# Mutating a nanobody against a Gracilibacillus thioredoxin

The starting design is a 121-residue nanobody whose three CDR loops sit against a largely helical face of thiol reductase thioredoxin from Gracilibacillus.

Target: MKLMLLKTKACPKCEVVYRFLSQMDVPFQVIDLVDQQEMAESYKVMSVPTTILLDNLNRELNRCIGVNPMELEEMVHIMKKGEESHV

Starting nanobody: QVQLQESGGGLVQAGGSLRLSCAASGRIFRVYLMGWYRQAPGKERELVATITDLGTIDYADSVRGRFTIARDNAKNTVYLQMNSLNPEDTAVYYCNAIAQLPGSRMLSEYWGQGTQVTVSS

Predicted starting complex, target first:
């Protein structure tokens, strides 16, 4: 599974989500939509921050728009559960 | 519980200035984001400015260059200096914060009651 944070620079809410995810002990990718505009189109991202959880086949399992700690924690929980199952 | 208290609103002539303040109080571990939104009669609430505890700032285009946001992290207080005011700035201004309570990983959003700013021509 992959966790992606789609953001831009100079985005206070993006900073809050980045810091929240960083303390959760899971890997996540940071996608700057200025650098990778195609990602916004591919995943139909209309606003930043947006956090997307993908499976191993790159299918979207879940997304969180904006700052929503309960949704972000659920994504982290799903990701940690998936990591533990291969052990 | 976190409470937000705005002050500094009022009536001012066009071209004038006002300074809004908002203090967050209660049991707080950290206030990550503070900011100002405004709502004029018959319009949707809109972002004015936000600032993180690390100093990352965003302004609405309509206020950029005229308004300045700042915060005092020790006091959990955000300020909005509003210069070159015009009648289109007339609105209720709301303080907003995203904060974490002691002993919790949860972030919650809080709103003030609003303060009226009226700019006369």
């Amino acid at each position: 599974m992959k966790l992606m944070l789609l953001k831009t620079k100079a985005c206070p809410k993006c900073e809050v989500v980045y810091r929240f995810l960083s303390q959760m002990d899971v890997p996540f990718q940071v996608i700057d939509l200025v650098d990778q505009q195609e990602m916004a189109e591919s995943y139909k991202v209309m606003s930043v921050p947006t956090t997307i959880l993908l499976d191993n086949l790159n299918r979207e399992l879940n997304r969180c728009i904006g700052v929503n700690p309960m949704e972000l924690e659920e994504m982290v929980h799903i990701m940690k559960k998936g990591e533990e199952s291969h052990v | 519980q976190v409470q937000l208290q705005e002050s500094g609103g009022g009536l001012v002539q066009a071209g004038g200035s006002l300074r809004l303040s908002c203090a967050a109080s209660g049991r707080i571990f950290r206030v990550y984001l503070m900011g100002w939104y405004r709502q004029a009669p018959g319009k949707e609430r809109e972002l004015v400015a936000t600032i993180t505890d690390l100093g990352t700032i965003d302004y609405a285009d309509s206020v950029r260059g005229r308004f300045t946001i700042a915060r005092d992290n020790a006091k959990n207080t955000v300020y909005l200096q509003m210069n070159s005011l015009n009648p289109e700035d007339t609105a209720v201004y709301y303080c907003n914060a995203i904060a974490q309570l002691p002993g919790s990983r949860m972030l919650s959003e809080y709103w003030g009651q609003g303060t009226q700013v009226t700019v006369s021509s």

Numbering is sequential along each chain, not an antibody scheme. The binder's CDR2 surrounds target P12 and E15, CDR1 lies beside V16 and R19, and CDR3 covers a hydrophobic patch including F20, V67 and P69. Every structure and binding effect here is a computational prediction, not a measurement. All mutations are in the binder, each made on the best design so far, called the baseline.

## L107V

Would the L107V mutant outcompete the baseline for the target? No, it is predicted to lose. In CDR3, L107 rests on target F20 and P69, whereas the mutant has no reliable pose. Valine may be too short to fill this patch.

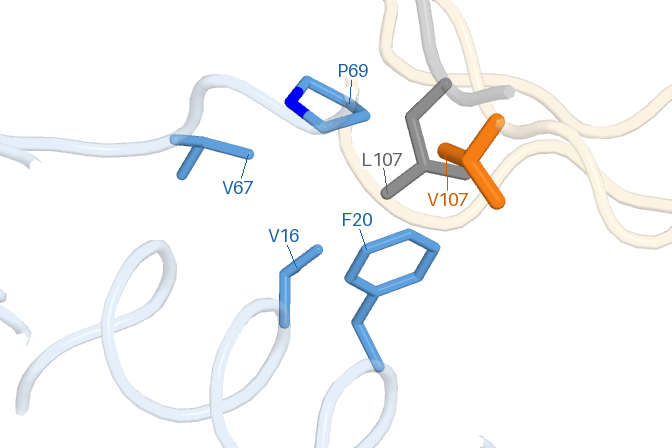
L107V near target F20 and P69, with the old side chain gray, the new one orange and target residues blue. Dashes in these pictures mark polar contacts in a single prediction; only those that persist from model to model count as bonds in the text.

## T52M/R105K

Would ordering T52M/R105K give a better binder? No, a much worse one is expected. T52 in CDR2 touches target P12 and hydrogen-bonds to E15, while R105 in CDR3 meets target M24. The mutant cannot be placed confidently. Losing the threonine hydroxyl is a possible cause, though this pair cannot establish it.

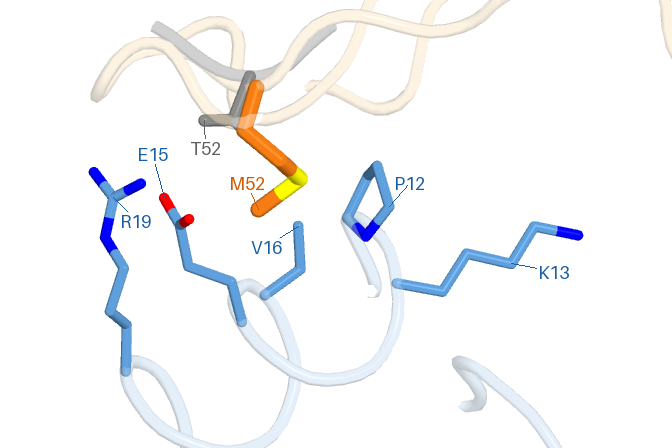
T52M laid onto the earlier pose, near target P12 and E15.

## Y32F

How does Y32F compare with the baseline in affinity? It is predicted to outperform it, and becomes the baseline. In CDR1, Y32 lies against target R19; phenylalanine also reaches V16, and binder Q100 gains a hydrogen bond to target Q23. Removing the hydroxyl may suit these partly nonpolar surroundings.

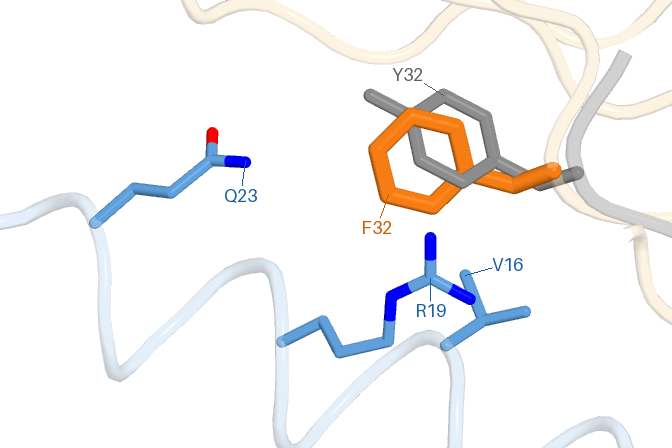
Y32F beside target V16, R19 and Q23.

## L54A

Would L54A hurt the binder's grip? Yes, modelled binding weakens sharply. L54 in CDR2 lies along target E15 and R19, and alanine leaves no dependable pose. Even charged side chains have nonpolar stems, which leucine probably covers and alanine cannot reach.

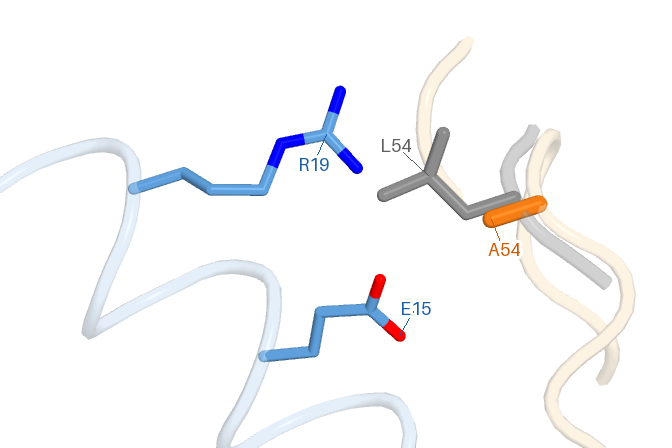
L54A beside target E15 and R19.

## L54F

What is the impact of L54F on binding? Negative, by prediction. Phenylalanine keeps leucine's contacts with target E15 and R19, but binder T56 loses touch with target C11, and binder Q100 loses its bond to Q23. The rigid ring may shift the fit.

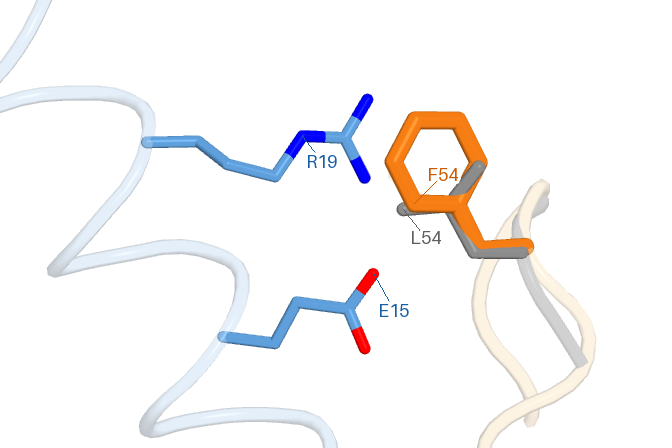
L54F beside target E15 and R19.

## D58P/M106T

Is D58P/M106T predicted to bind more strongly? No, far more weakly. In the baseline, D58 in CDR2 contacts target P12, and M106 in CDR3 contacts target E73. No convincing pose remains. Proline could distort the backbone, or threonine could lack reach; their effects are not separated.

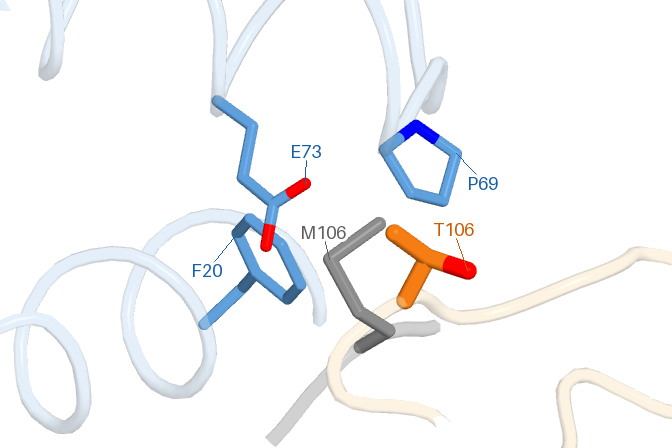
M106T near target F20, P69 and E73.

## T50V

Would T50V outcompete the baseline? Yes, it is expected to, and it is carried forward. T50 in CDR2 only grazes target P12 in the baseline, while valine sits against it. Trading a hydroxyl for a methyl plausibly suits proline's nonpolar ring.

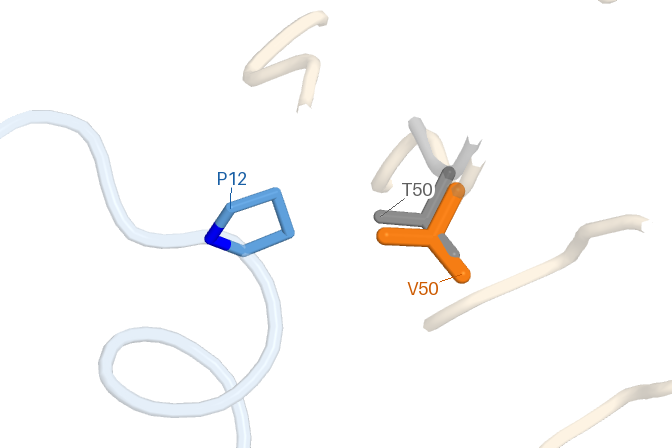
T50V beside target P12.

## F32G/L107E

Would ordering F32G/L107E give a better binder? No, the prediction is much worse. F32 contacts target V16 and R19, and L107 contacts target F20 and P69; the mutant's placement is uncertain. Removing a ring and bringing charge to a hydrophobic patch could each be costly.

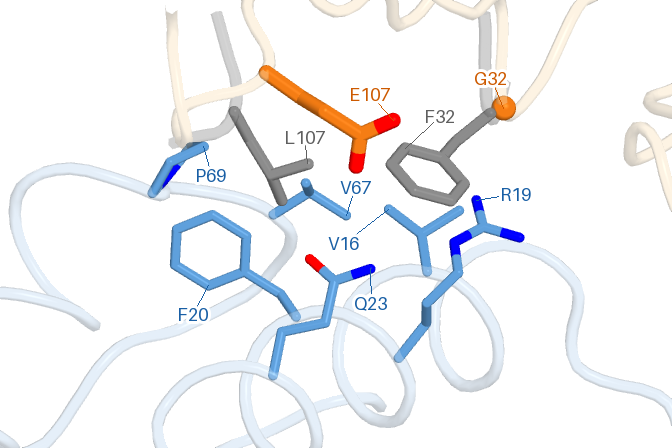
F32G/L107E near target V16, R19, F20 and P69.

## L33V/L54S

How does L33V/L54S compare in affinity? It is computed to fall far short of the baseline. L33 in CDR1 brushes target P12, K13 and V16, while L54 covers target E15 and R19. Shortening both yields no trustworthy pose. Serine may repeat alanine's problem, although valine could contribute.

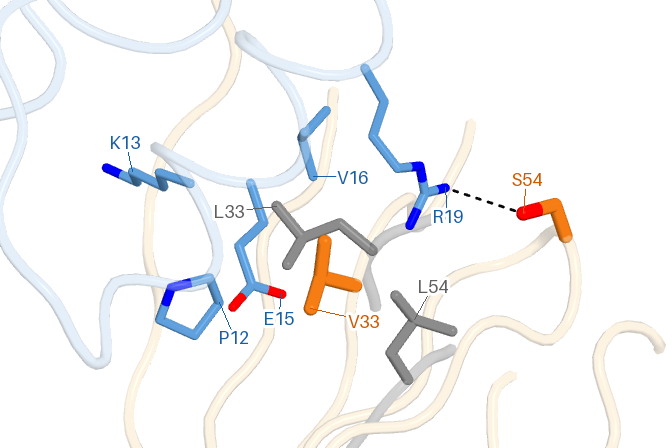
L33V/L54S near target P12, E15, V16 and R19.

## R30I/D58H

Would R30I/D58H hurt the grip? No, predicted binding improves, and both mutations join the baseline. R30 in CDR1 holds a positive charge near target R19, whereas neutral isoleucine just skims it. H58 contacts target P12, as aspartate does. Relief of repulsion is plausible, but neither mutation is tested alone.

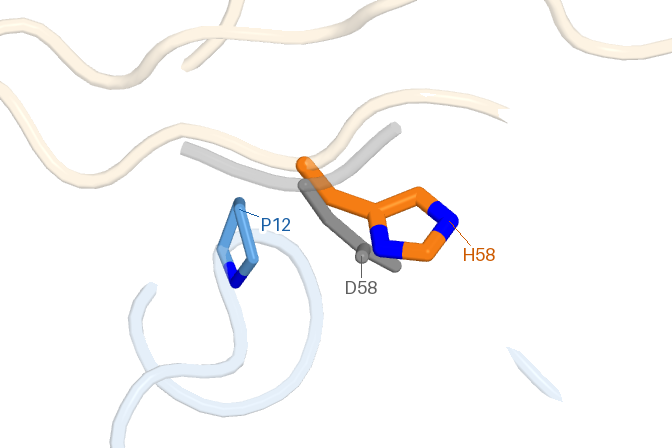
D58H beside target P12.

## R105K

What is the impact of R105K on binding? Negligible, by prediction, so R105 stays. Lysine keeps the hydrogen bond to target Q23's backbone and the contact with M24. It loses both a salt bridge to target D25 and a like-charge approach to K80, which may cancel out. This points to T52M as the likelier problem in the earlier pair.

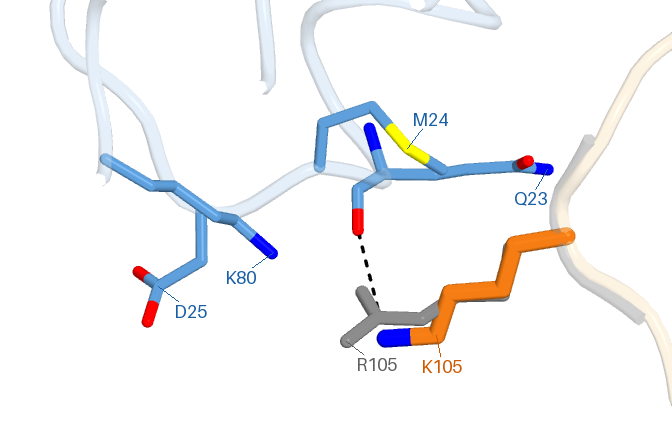
R105K near target Q23, M24, D25 and K80.

## L107F/S108P

Is L107F/S108P predicted to bind more strongly? No, much more weakly. F107 adds target V16 and V67 to leucine's contacts, while P108 gives up serine's light touch on target P69. Binder M106 moves from target F20 to P69, binder L54 leaves R19, and binder R105 loses its bond to Q23. Either ring bulk or proline's stiffness may unsettle the wider interface.

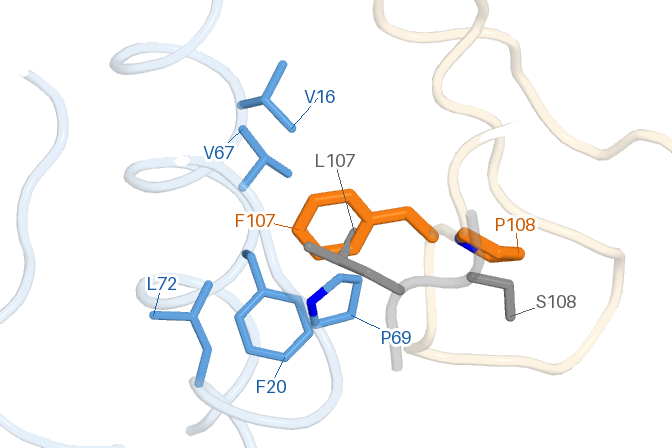
L107F/S108P near target V16, F20, V67 and P69.

## I57W/L107Y

Would I57W/L107Y outcompete the baseline? No, it is expected to lose heavily. In CDR2, I57 grazes target P12, and tryptophan adds only a glancing contact with A10. Y107 gains target V16, but binder F32 loses it, binder M106 trades target F20 for P69 and M70, and binder Q100 releases Q23. Crowding at 107 is plausible, though tryptophan may share the blame.

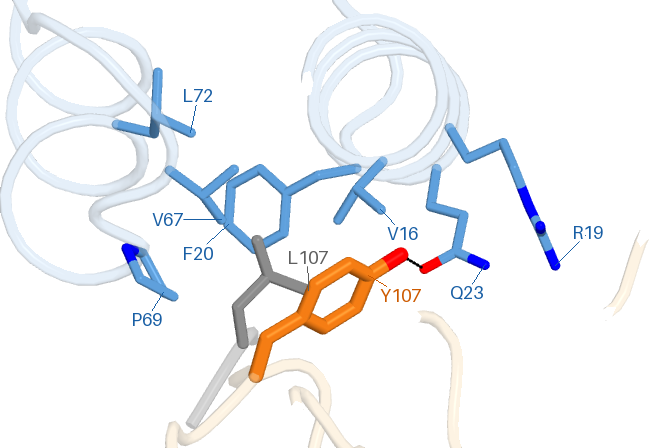
L107Y near target V16, F20 and P69.

## L54D

Would ordering L54D give a better binder? No, a far worse one is predicted. Leucine's contacts with target E15 and R19 give way to an uncertain pose. Aspartate might attract R19, but it offers little nonpolar surface and probably repels E15.

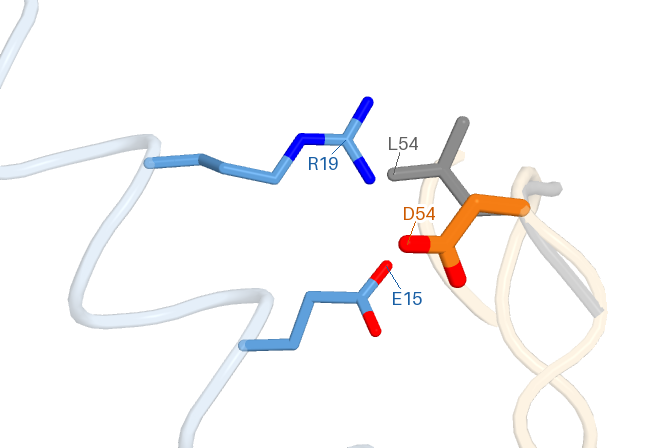
L54D laid onto the earlier pose, beside target E15 and R19.

## I98L/R105S

How does I98L/R105S compare in affinity? It is modelled well below the baseline. In CDR3, L98 keeps isoleucine's contact with target V67. S105 loses arginine's bonds to target Q23 and D25 and only brushes F20 and M24. Lost coverage of M24 may matter, as may the altered branching at 98.

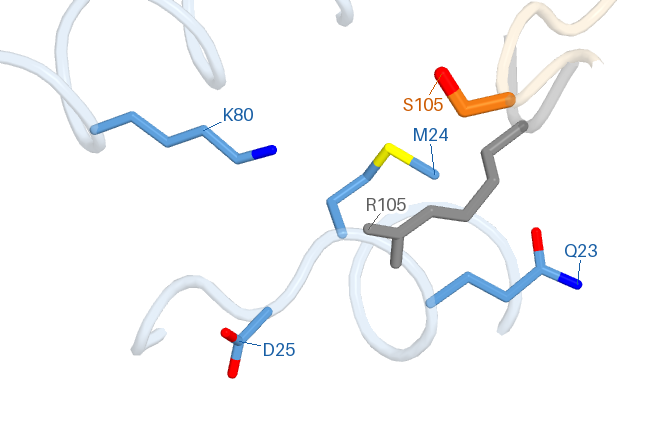
R105S near target Q23, M24, D25 and K80.

## T56V

Would T56V hurt the grip? Yes, it is predicted to weaken binding greatly. In CDR2, valine keeps threonine's contacts with target A10 and P12 but cannot hydrogen-bond to E15. Because their shapes are so similar, the missing hydroxyl is the likely cause. The same swap helps at position 50, where threonine has no such bond to lose.

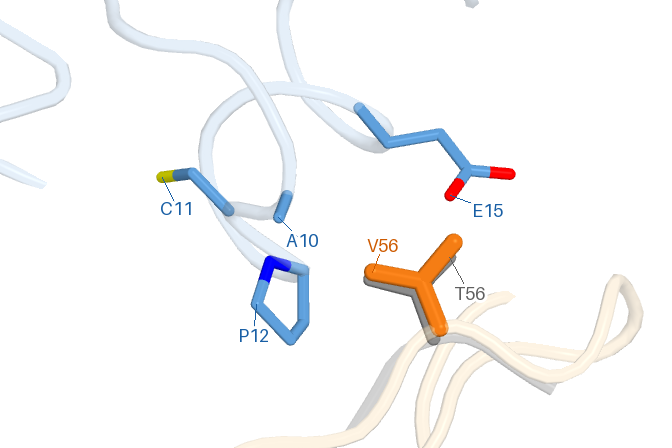
T56V beside target A10, P12 and E15.

## F32I/V50I

What is the impact of F32I/V50I on binding? Positive, by prediction, and this mutant becomes the baseline. I32 touches target V16 and R19 more lightly than phenylalanine, while I50 keeps target P12 and adds K13. The extra reach at 50 could explain the gain, but the two mutations are not separated.

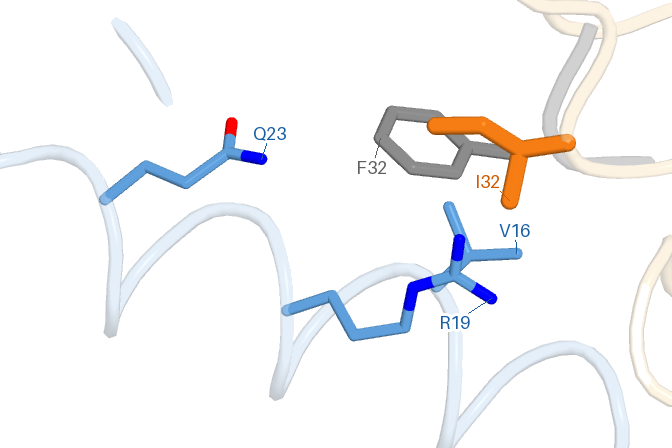
F32I beside target V16, R19 and Q23.

## L54R/R105L

Is L54R/R105L predicted to bind more strongly? No, it appears comparable, and the baseline stays. R54 loses target E15 but still lies against R19 despite their like charges. L105 keeps target M24 without arginine's polar bonds. Nonpolar reach may suffice at both positions, or a gain may offset a loss.

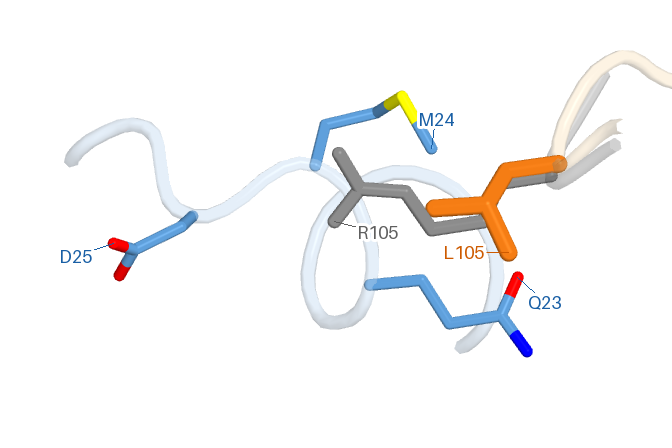
R105L near target Q23, M24 and D25.

## R30I/Y32I/T50I/D58H

The best design overall carries these four mutations. It has a confidently modelled interface and is predicted to bind far better than the start.

Final nanobody: QVQLQESGGGLVQAGGSLRLSCAASGRIFIVILMGWYRQAPGKERELVAIITDLGTIHYADSVRGRFTIARDNAKNTVYLQMNSLNPEDTAVYYCNAIAQLPGSRMLSEYWGQGTQVTVSS

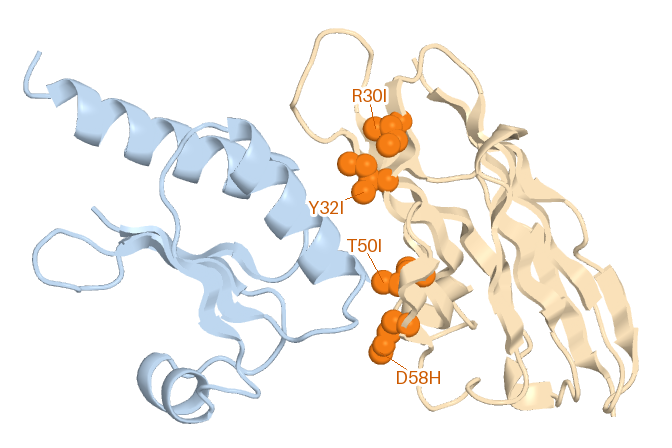
The final complex, with the target pale blue, the binder pale orange and side chains that differ from the start as orange spheres.

## What this target wants

The predictions favor nonpolar coverage around a few specific polar bonds. In CDR2, keep the hydroxyls of T56 and probably T52 for target E15, a branched hydrophobe at 50 for target P12 and K13, and leucine at 54 along target E15 and R19. The final model also pairs binder D53 with target R19, framework Y37 with K13, and binder Q100 with Q23, though no mutant changes those positions.

In CDR1, the favored designs have a hydrophobe at 32 and, less certainly, no positive charge at 30. In CDR3, they keep leucine at 107 against target V16, F20 and P69, flanked by binder I98 and M106, with a side chain at 105 long enough to cover target M24.

The predictions disfavor small, acidic or aromatic residues at 54 and a shorter side chain at 107. On the weaker evidence of paired mutations, they also argue against an acid or an aromatic ring at 107, and proline at 58 or 108.